Editing an antibody Fv against a universal stress protein

The target is a universal stress protein: MYKQILVPVDLNEKGFADKAVELAVWHAKQSNAELHLLNVLPGIHMSMVSSYFPKDAAKKMKEDVSIQLNEFAAKFVDEEVVYKVHVSEGKPYVTILDYAERLGADLIVMPSHKRSKIDKVMLGSVASKVVENSPINVMVVKPQG

The starting antibody Fv is: VH: EVKLVESEGGLVQPGSSMKFSCTASGFTFSKYGMAWVRQVPGKGLEWVANITKNGKYKDYLDSLKSRFIISRDNAKNILYLQMSSLKSEDTATYYCARLNDKQEPAYWGQGTTLTVSS VL: DIVMTQSQKFMSTSVGDRVSVTCKASQNIESYLAWYQQKPGQSPKALIYSATKRISGVPDRFTGSGSGTDFTLTINNVQSEDLAYFCQQSFVPPYTFGGGTKLEIK

Computed backbone of the complex, before any changes:
Amino acid sequence: MYKQILVPVDLNEKGFADKAVELAVWHAKQSNAELHLLNVLPGIHMSMVSSYFPKDAAKKMKEDVSIQLNEFAAKFVDEEVVYKVHVSEGKPYVTILDYAERLGADLIVMPSHKRSKIDKVMLGSVASKVVENSPINVMVVKPQG
Amino acid sequence: EVKLVESEGGLVQPGSSMKFSCTASGFTFSKYGMAWVRQVPGKGLEWVANITKNGKYKDYLDSLKSRFIISRDNAKNILYLQMSSLKSEDTATYYCARLNDKQEPAYWGQGTTLTVSS
Amino acid sequence: DIVMTQSQKFMSTSVGDRVSVTCKASQNIESYLAWYQQKPGQSPKALIYSATKRISGVPDRFTGSGSGTDFTLTINNVQSEDLAYFCQQSFVPPYTFGGGTKLEIK
């Protein structure tokens, strides 16, 4: 039985994120757990933006992504499930593990990013590093049809 | 008009049990999460417990978890707080509150005072 | 537990002034912060949610700002009432409150 479930969401790959979120919502309902949706932004790109544009440009981008993440959650998270959204800058697997610790998460549910059939990597580098370094259970969700 | 009315408080001895009710009106009760928050005279506010709109998810301040039970009756529009093994540090004004989507108290009742004294 | 610190327990001000009440979180809580007003002998009333958004019906003289660890409630055109203000984080349980800031109106 889980209490706090963390789900990293990549809004650019909606098809893969949908299945992981769907299973996380199911587990949240079974365990009466709170669901946390996290999007990680690349910090280097935002730093470069701020050096050339008004100093609030990075803040505006974060706000825009937060709106998109809330819209995504409204579509895919059942109304009875308590959820929160998070947008953070940084290295994906480090940020995911940081949030898991800060939120007191006891489950991470994330997609395995499927590479091309020529590529030997079945598990994306982010998911692999989260599984290797996580002190809590990690559910890696395959994008199967 | 959103209205939350807590039941009458009281003076009880340590080790006693007590149950507060909070009657809701002016909104569709079953569409909102609810909470209890308490305030010790001259001190700050302390979150006690939250309950989801359907009553299935409950969360408590850890120190109160073994002695306090939050519940709701959506047919009667009533929120409850069952308190057992009461201690002097439980002396406070207890507020019923309606939560927003972020688990924050958005509307508060008038409060009801519990005094635990030997 | 996340500690919410309101370093100013009392603030002296006058009717019509602009006042800033501050709240500091012991860790990054993003924008999961609410502000409450409490008059003597009354229950708290919600003013601001999500750090910056006013509750419906709250006058626009109340403005929330900040994110992360440092938050401010700005009160324009202070009224002649003896009021206290509290912050609360909603990032993770326990949902802790600040100790409060009381305005003393001259």

Antibody residues are labelled HC (heavy chain) or LC (light chain), and unlabelled residues belong to the target. Numbering is sequential along each chain. Every structure and every effect on binding described here is computed, not measured.

The site spans strand residues Lys84 to His86, helix residues Tyr99, Arg102 and Leu103, and loops bearing Asn32, Glu79 and Val82. In the starting model, LC CDR1 and CDR3 cover the strand and helix, while HC CDR2 and CDR3 meet the loops. Each mutant is compared with the baseline, the best design so far.

The first mutant combines LC Glu30His and LC Pro93Ala, and predicted affinity decreases sharply. LC Glu30 normally lies against His86 and Tyr99 and hydrogen-bonds to both, whereas LC Pro93 only grazes Gln4 and Glu34. The mutant cannot be placed reliably on the target, so losing the glutamate's bonds is just one possible cause.

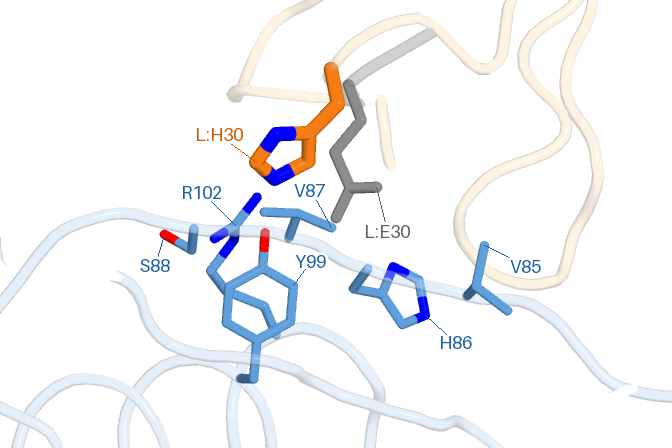
LC Glu30His overlaid on the baseline pose near His86 and Tyr99, with the old side chain gray, the new one orange and target residues blue. The close-ups each come from a single predicted structure, whose polar contacts are dashed; the text goes by what most predictions agree on, which may be fewer bonds.

HC Lys58Thr with LC Pro93Gln is favored by the calculation. HC position 58, previously without a stable contact, makes a backbone hydrogen bond to Asn32. LC Gln93 rests against Glu34 and forms a backbone bond to it, perhaps using the amide hydrogen that proline lacks. LC Gln27 also engages Arg102. Either edit could be responsible, and both enter the baseline.

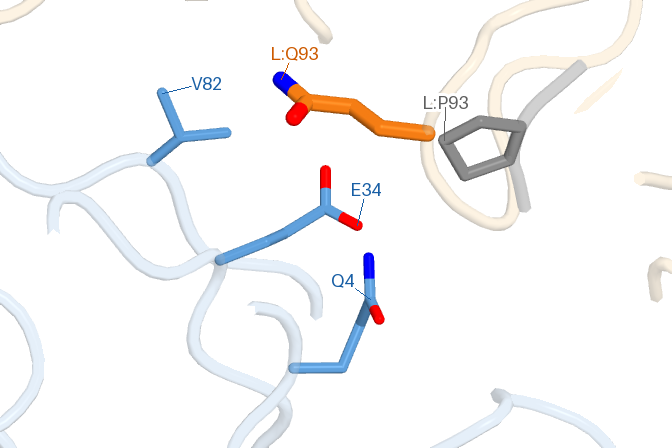
LC Pro93Gln beside Gln4, Glu34 and Val82.

Pairing LC Tyr32Asn with LC Tyr95Thr decreases predicted affinity. LC Tyr32 leans on Lys84 and bonds to the Val85 backbone, while LC Tyr95 hydrogen-bonds to Glu34 and Lys84. Neither replacement holds a contact, probably because both are too short.

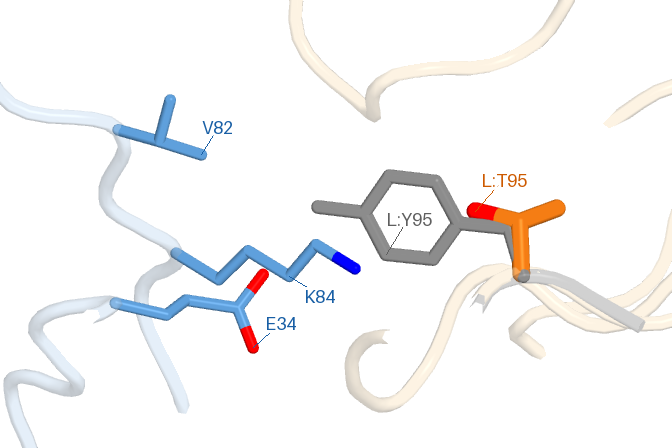
LC Tyr95Thr with Glu34, Val82 and Lys84.

LC Val92Pro comes out far behind in the prediction. The valine nestles against Gln4, His36 and Leu103, but the mutant has no dependable bound arrangement. Proline restricts the backbone and may distort this loop.

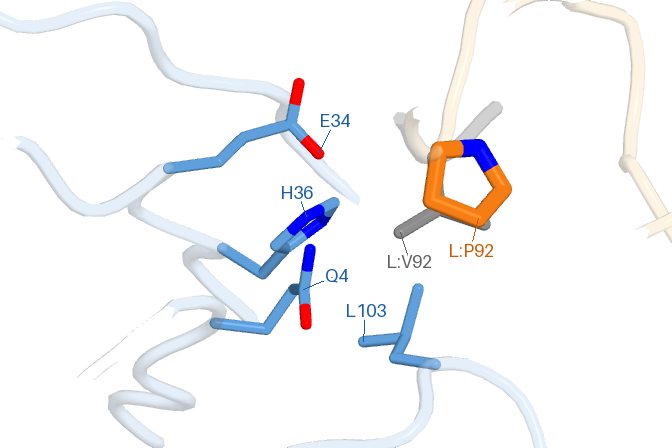
LC Val92Pro overlaid on the baseline pose near Gln4, His36 and Leu103.

With HC Tyr57Lys, predicted affinity increases, and the edit joins the baseline. The tyrosine touches Lys29, Asn32 and Glu80, while the lysine keeps only Asn32. The salt bridge from HC Asp62 to Lys3 also disappears, so the contacts do not explain the gain.

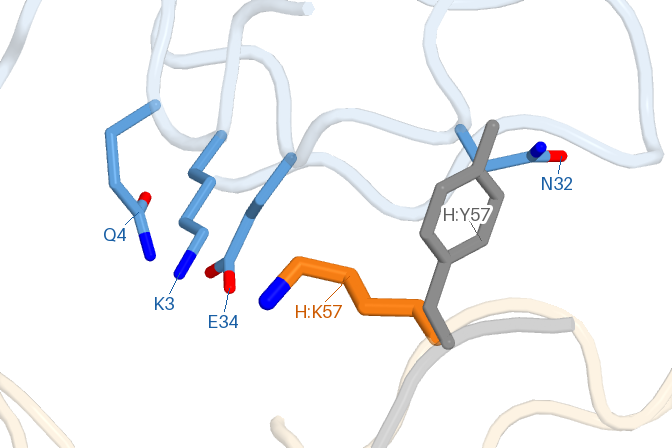
HC Tyr57Lys near Asn32 and Glu34, with the previous binder overlaid on the new pose.

HC Asn54Gly plus LC Tyr95Ile is strongly disfavored by the calculation. HC Asn54 only brushes Asn32, while LC Tyr95 hydrogen-bonds to Lys84, which an isoleucine side chain cannot do. With paired edits and no trustworthy model of the complex, the cause stays uncertain.

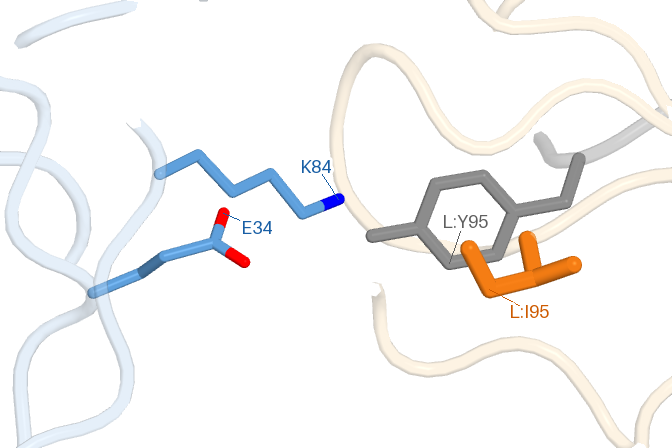
LC Tyr95Ile with Glu34 and Lys84.

LC Tyr95Glu alone lowers predicted affinity. A salt bridge replaces the hydrogen bond to Lys84, but the new carboxylate also sits near Glu34, and LC Glu30 loses His86. Repulsion and the lost contacts may outweigh the new charge pair.

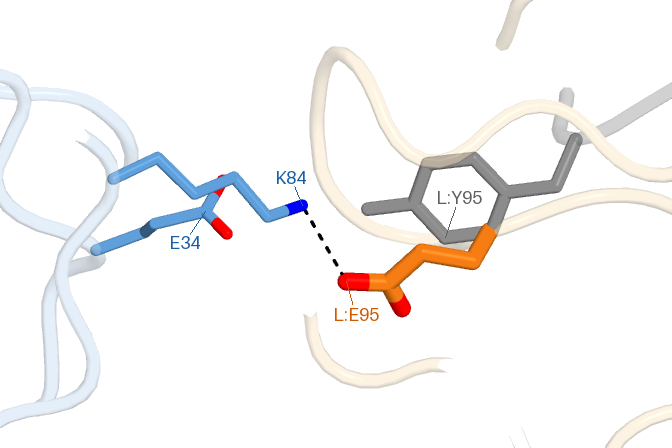
LC Tyr95Glu near Glu34 and Lys84.

The opposite charge, LC Tyr95Arg, lowers predicted affinity steeply. The hydrogen bond gives way to a positive charge close to Lys84. With both an acid and a base nearby, this position seems to offer either charge something to repel it.

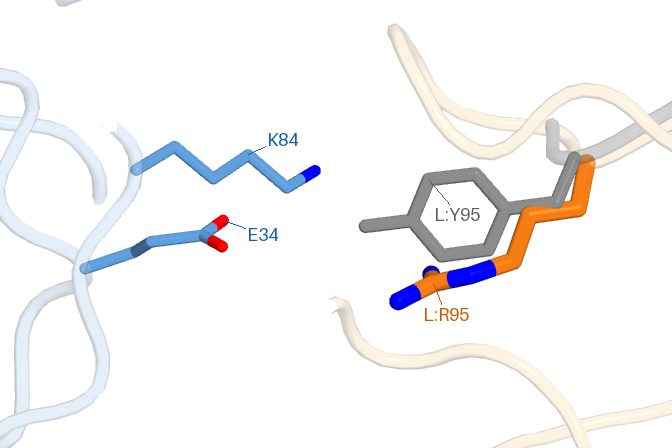
LC Tyr95Arg beside Glu34 and Lys84.

LC Tyr32Asp comes out about level in the prediction and is not kept. Aspartate gives up the tyrosine's contacts with Lys84, Val85 and His86. The antibody shifts, however, bringing HC Lys56 and HC Lys57 against Glu80, which may compensate.

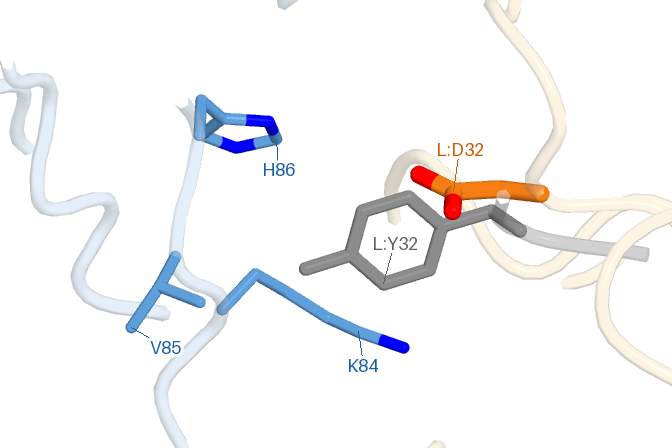
LC Tyr32Asp with Lys84, Val85 and His86.

The calculation heavily disfavors LC Val92Trp. Valine touches Leu103 in this baseline, and tryptophan reaches Gln4 and Gly104 as well. The wider contact does not account for the loss, though the bulky ring may fit poorly in a space suited to valine.

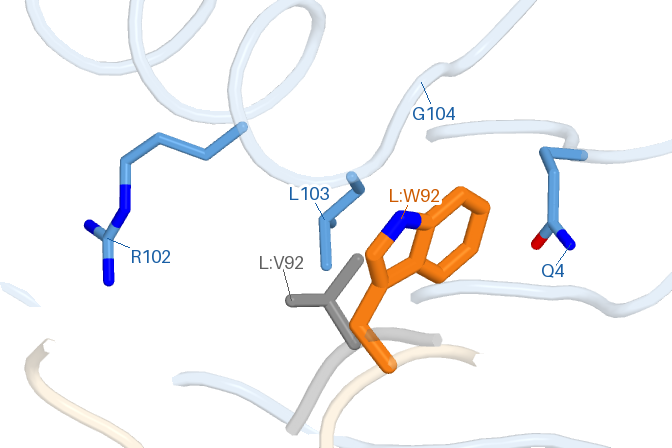
LC Val92Trp among Gln4, Leu103 and Gly104.

HC Asn54Gln with HC Lys56Glu leaves predicted affinity essentially unchanged, so the baseline stands. HC position 54 loses its faint contact with Asn32, and HC position 56 moves from Asn32 to Glu80. New hydrogen bonds from HC Lys57 and HC Thr58 to Asn32 may offset the lost bond between LC Tyr95 and Lys84.

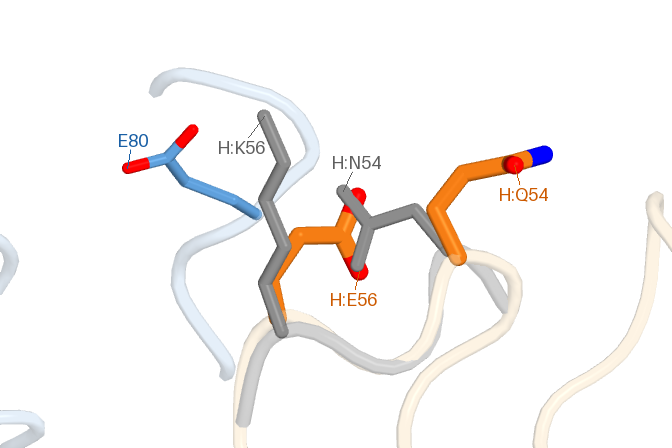
HC Lys56Glu and HC Asn54Gln near Glu80, with the previous binder overlaid on the new pose.

The mutant carrying HC Asp101Ser and LC Tyr95Lys falls far behind in the prediction. HC position 101 skims Tyr83 with either side chain, while LC Lys95 loses the bond to Lys84 and finds no lasting partner. The LC edit is the likelier cause, given the arginine result, but it is not isolated here.

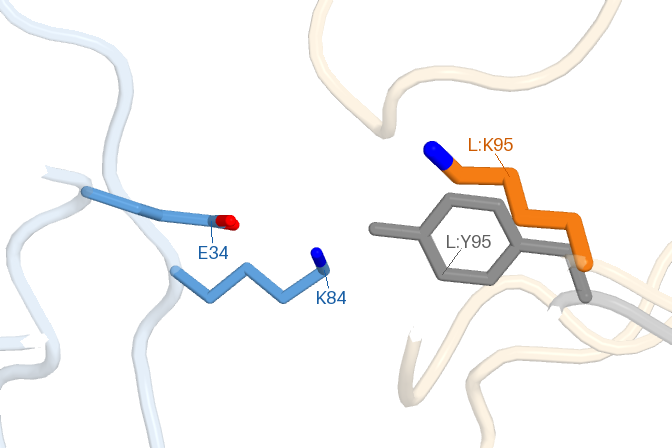
LC Tyr95Lys with Glu34 and Lys84.

HC Asn54Lys with HC Lys56Ile comes out ahead in the prediction, and both edits pass into the baseline. These positions turn from Asn32 toward the target's acidic loop. HC Lys54 forms a salt bridge with Glu79, and both new residues press against Glu80 and make backbone hydrogen bonds to it. HC Thr52 also bonds to Glu80. Complementary charge plausibly helps seat the whole CDR.

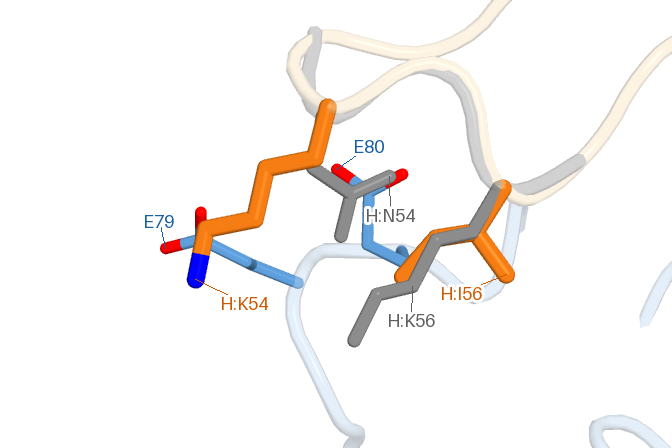
HC Asn54Lys and HC Lys56Ile near Glu79 and Glu80, with the previous binder overlaid on the new pose.

The reversion HC Lys54Asn decreases predicted affinity. Asparagine loses the Glu79 salt bridge and scarcely reaches Glu80, and HC Thr52 and HC Ile56 lose their bonds to Glu80 too. This single edit shows that the lysine contributes in the model, apparently in part by positioning its neighbors.

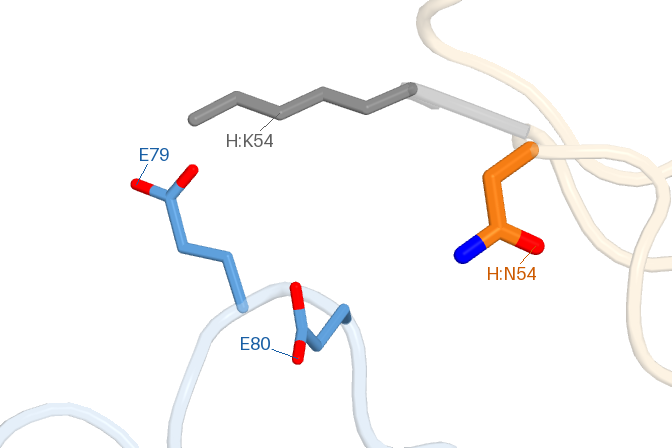
HC Lys54Asn with Glu79 and Glu80.

HC Ile56Ser together with LC Tyr95Trp is disfavored by the calculation. Serine preserves the isoleucine's contacts with Glu80 and adds a hydrogen bond. Tryptophan bonds to Glu34, as the tyrosine does, and also touches Val82. HC Lys57 loses its bond to the Asn32 backbone, but the contacts give no clear explanation overall.

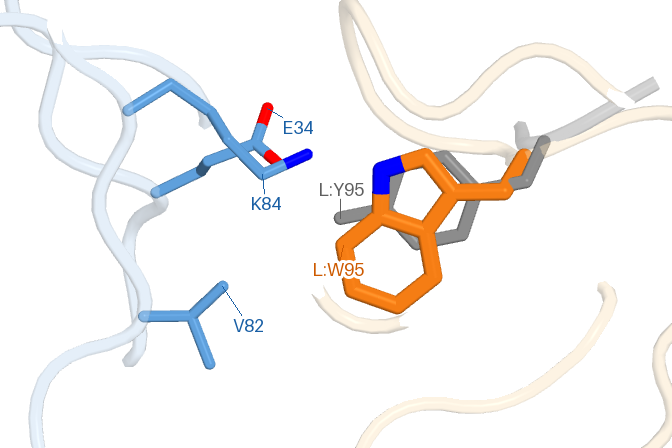
LC Tyr95Trp beside Glu34, Val82 and Lys84.

For HC Lys57Arg with LC Val92Gly, predicted affinity decreases. Arginine trades the lysine's contacts with Asn32 and Val82 for a bond to the Lys3 backbone, while glycine has no side chain to meet Gln4, His36 and Leu103. The salt bridge from HC Lys54 to Glu79 also breaks. Either edit may contribute.

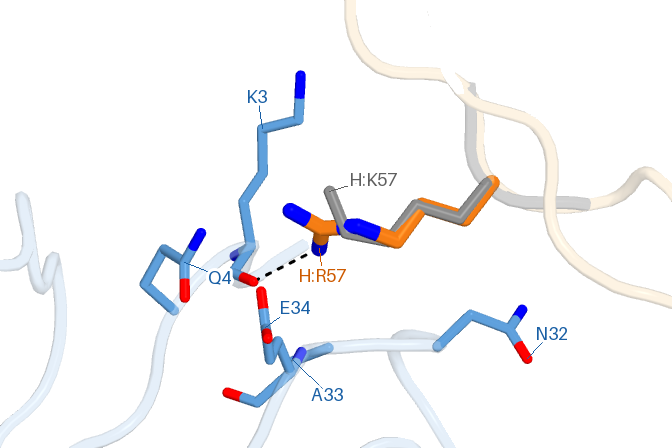
HC Lys57Arg near Lys3 and Asn32, with the previous binder overlaid on the new pose.

The best design overall carries HC Asn54Lys, HC Lys56Ile, HC Tyr57Lys, HC Lys58Thr and LC Pro93Gln. It comes out far ahead of the start in the prediction, with a confidently modelled interface.

Its sequence is: VH: EVKLVESEGGLVQPGSSMKFSCTASGFTFSKYGMAWVRQVPGKGLEWVANITKKGIKTDYLDSLKSRFIISRDNAKNILYLQMSSLKSEDTATYYCARLNDKQEPAYWGQGTTLTVSS VL: DIVMTQSQKFMSTSVGDRVSVTCKASQNIESYLAWYQQKPGQSPKALIYSATKRISGVPDRFTGSGSGTDFTLTINNVQSEDLAYFCQQSFVQPYTFGGGTKLEIK

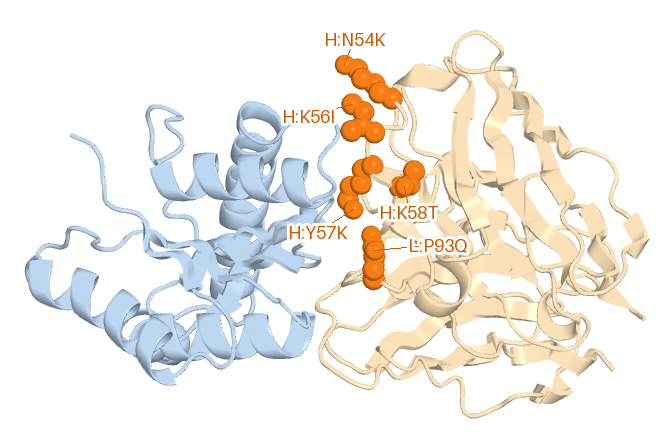
The whole final complex, with the target pale blue, the binder pale orange and side chains that differ from the start as orange spheres.

Against this target, the predictions favor an HC CDR2 that engages both the acidic loop and Asn32. Lysine is preferred over asparagine at HC 54, where it pairs with Glu79, and over tyrosine at HC 57, beside Asn32 and Val82. HC Thr52 and HC Ile56 hold Glu80, HC Thr58 bonds to Asn32, and LC Gln93 meets Glu34, although their separate contributions are unresolved.

On the light chain, the predictions favor keeping a compact hydrophobic valine at LC 92 against Gln4, His36 and Leu103, and a neutral, hydrogen-bonding tyrosine at LC 95 near Glu34 and Lys84. The acidic LC Glu30 and aromatic LC Phe91 cover His86 and Tyr99, while LC 32 tolerates aspartate. They disfavor proline or tryptophan at LC 92 and either charge at LC 95, even when the replacement adds a contact or a salt bridge.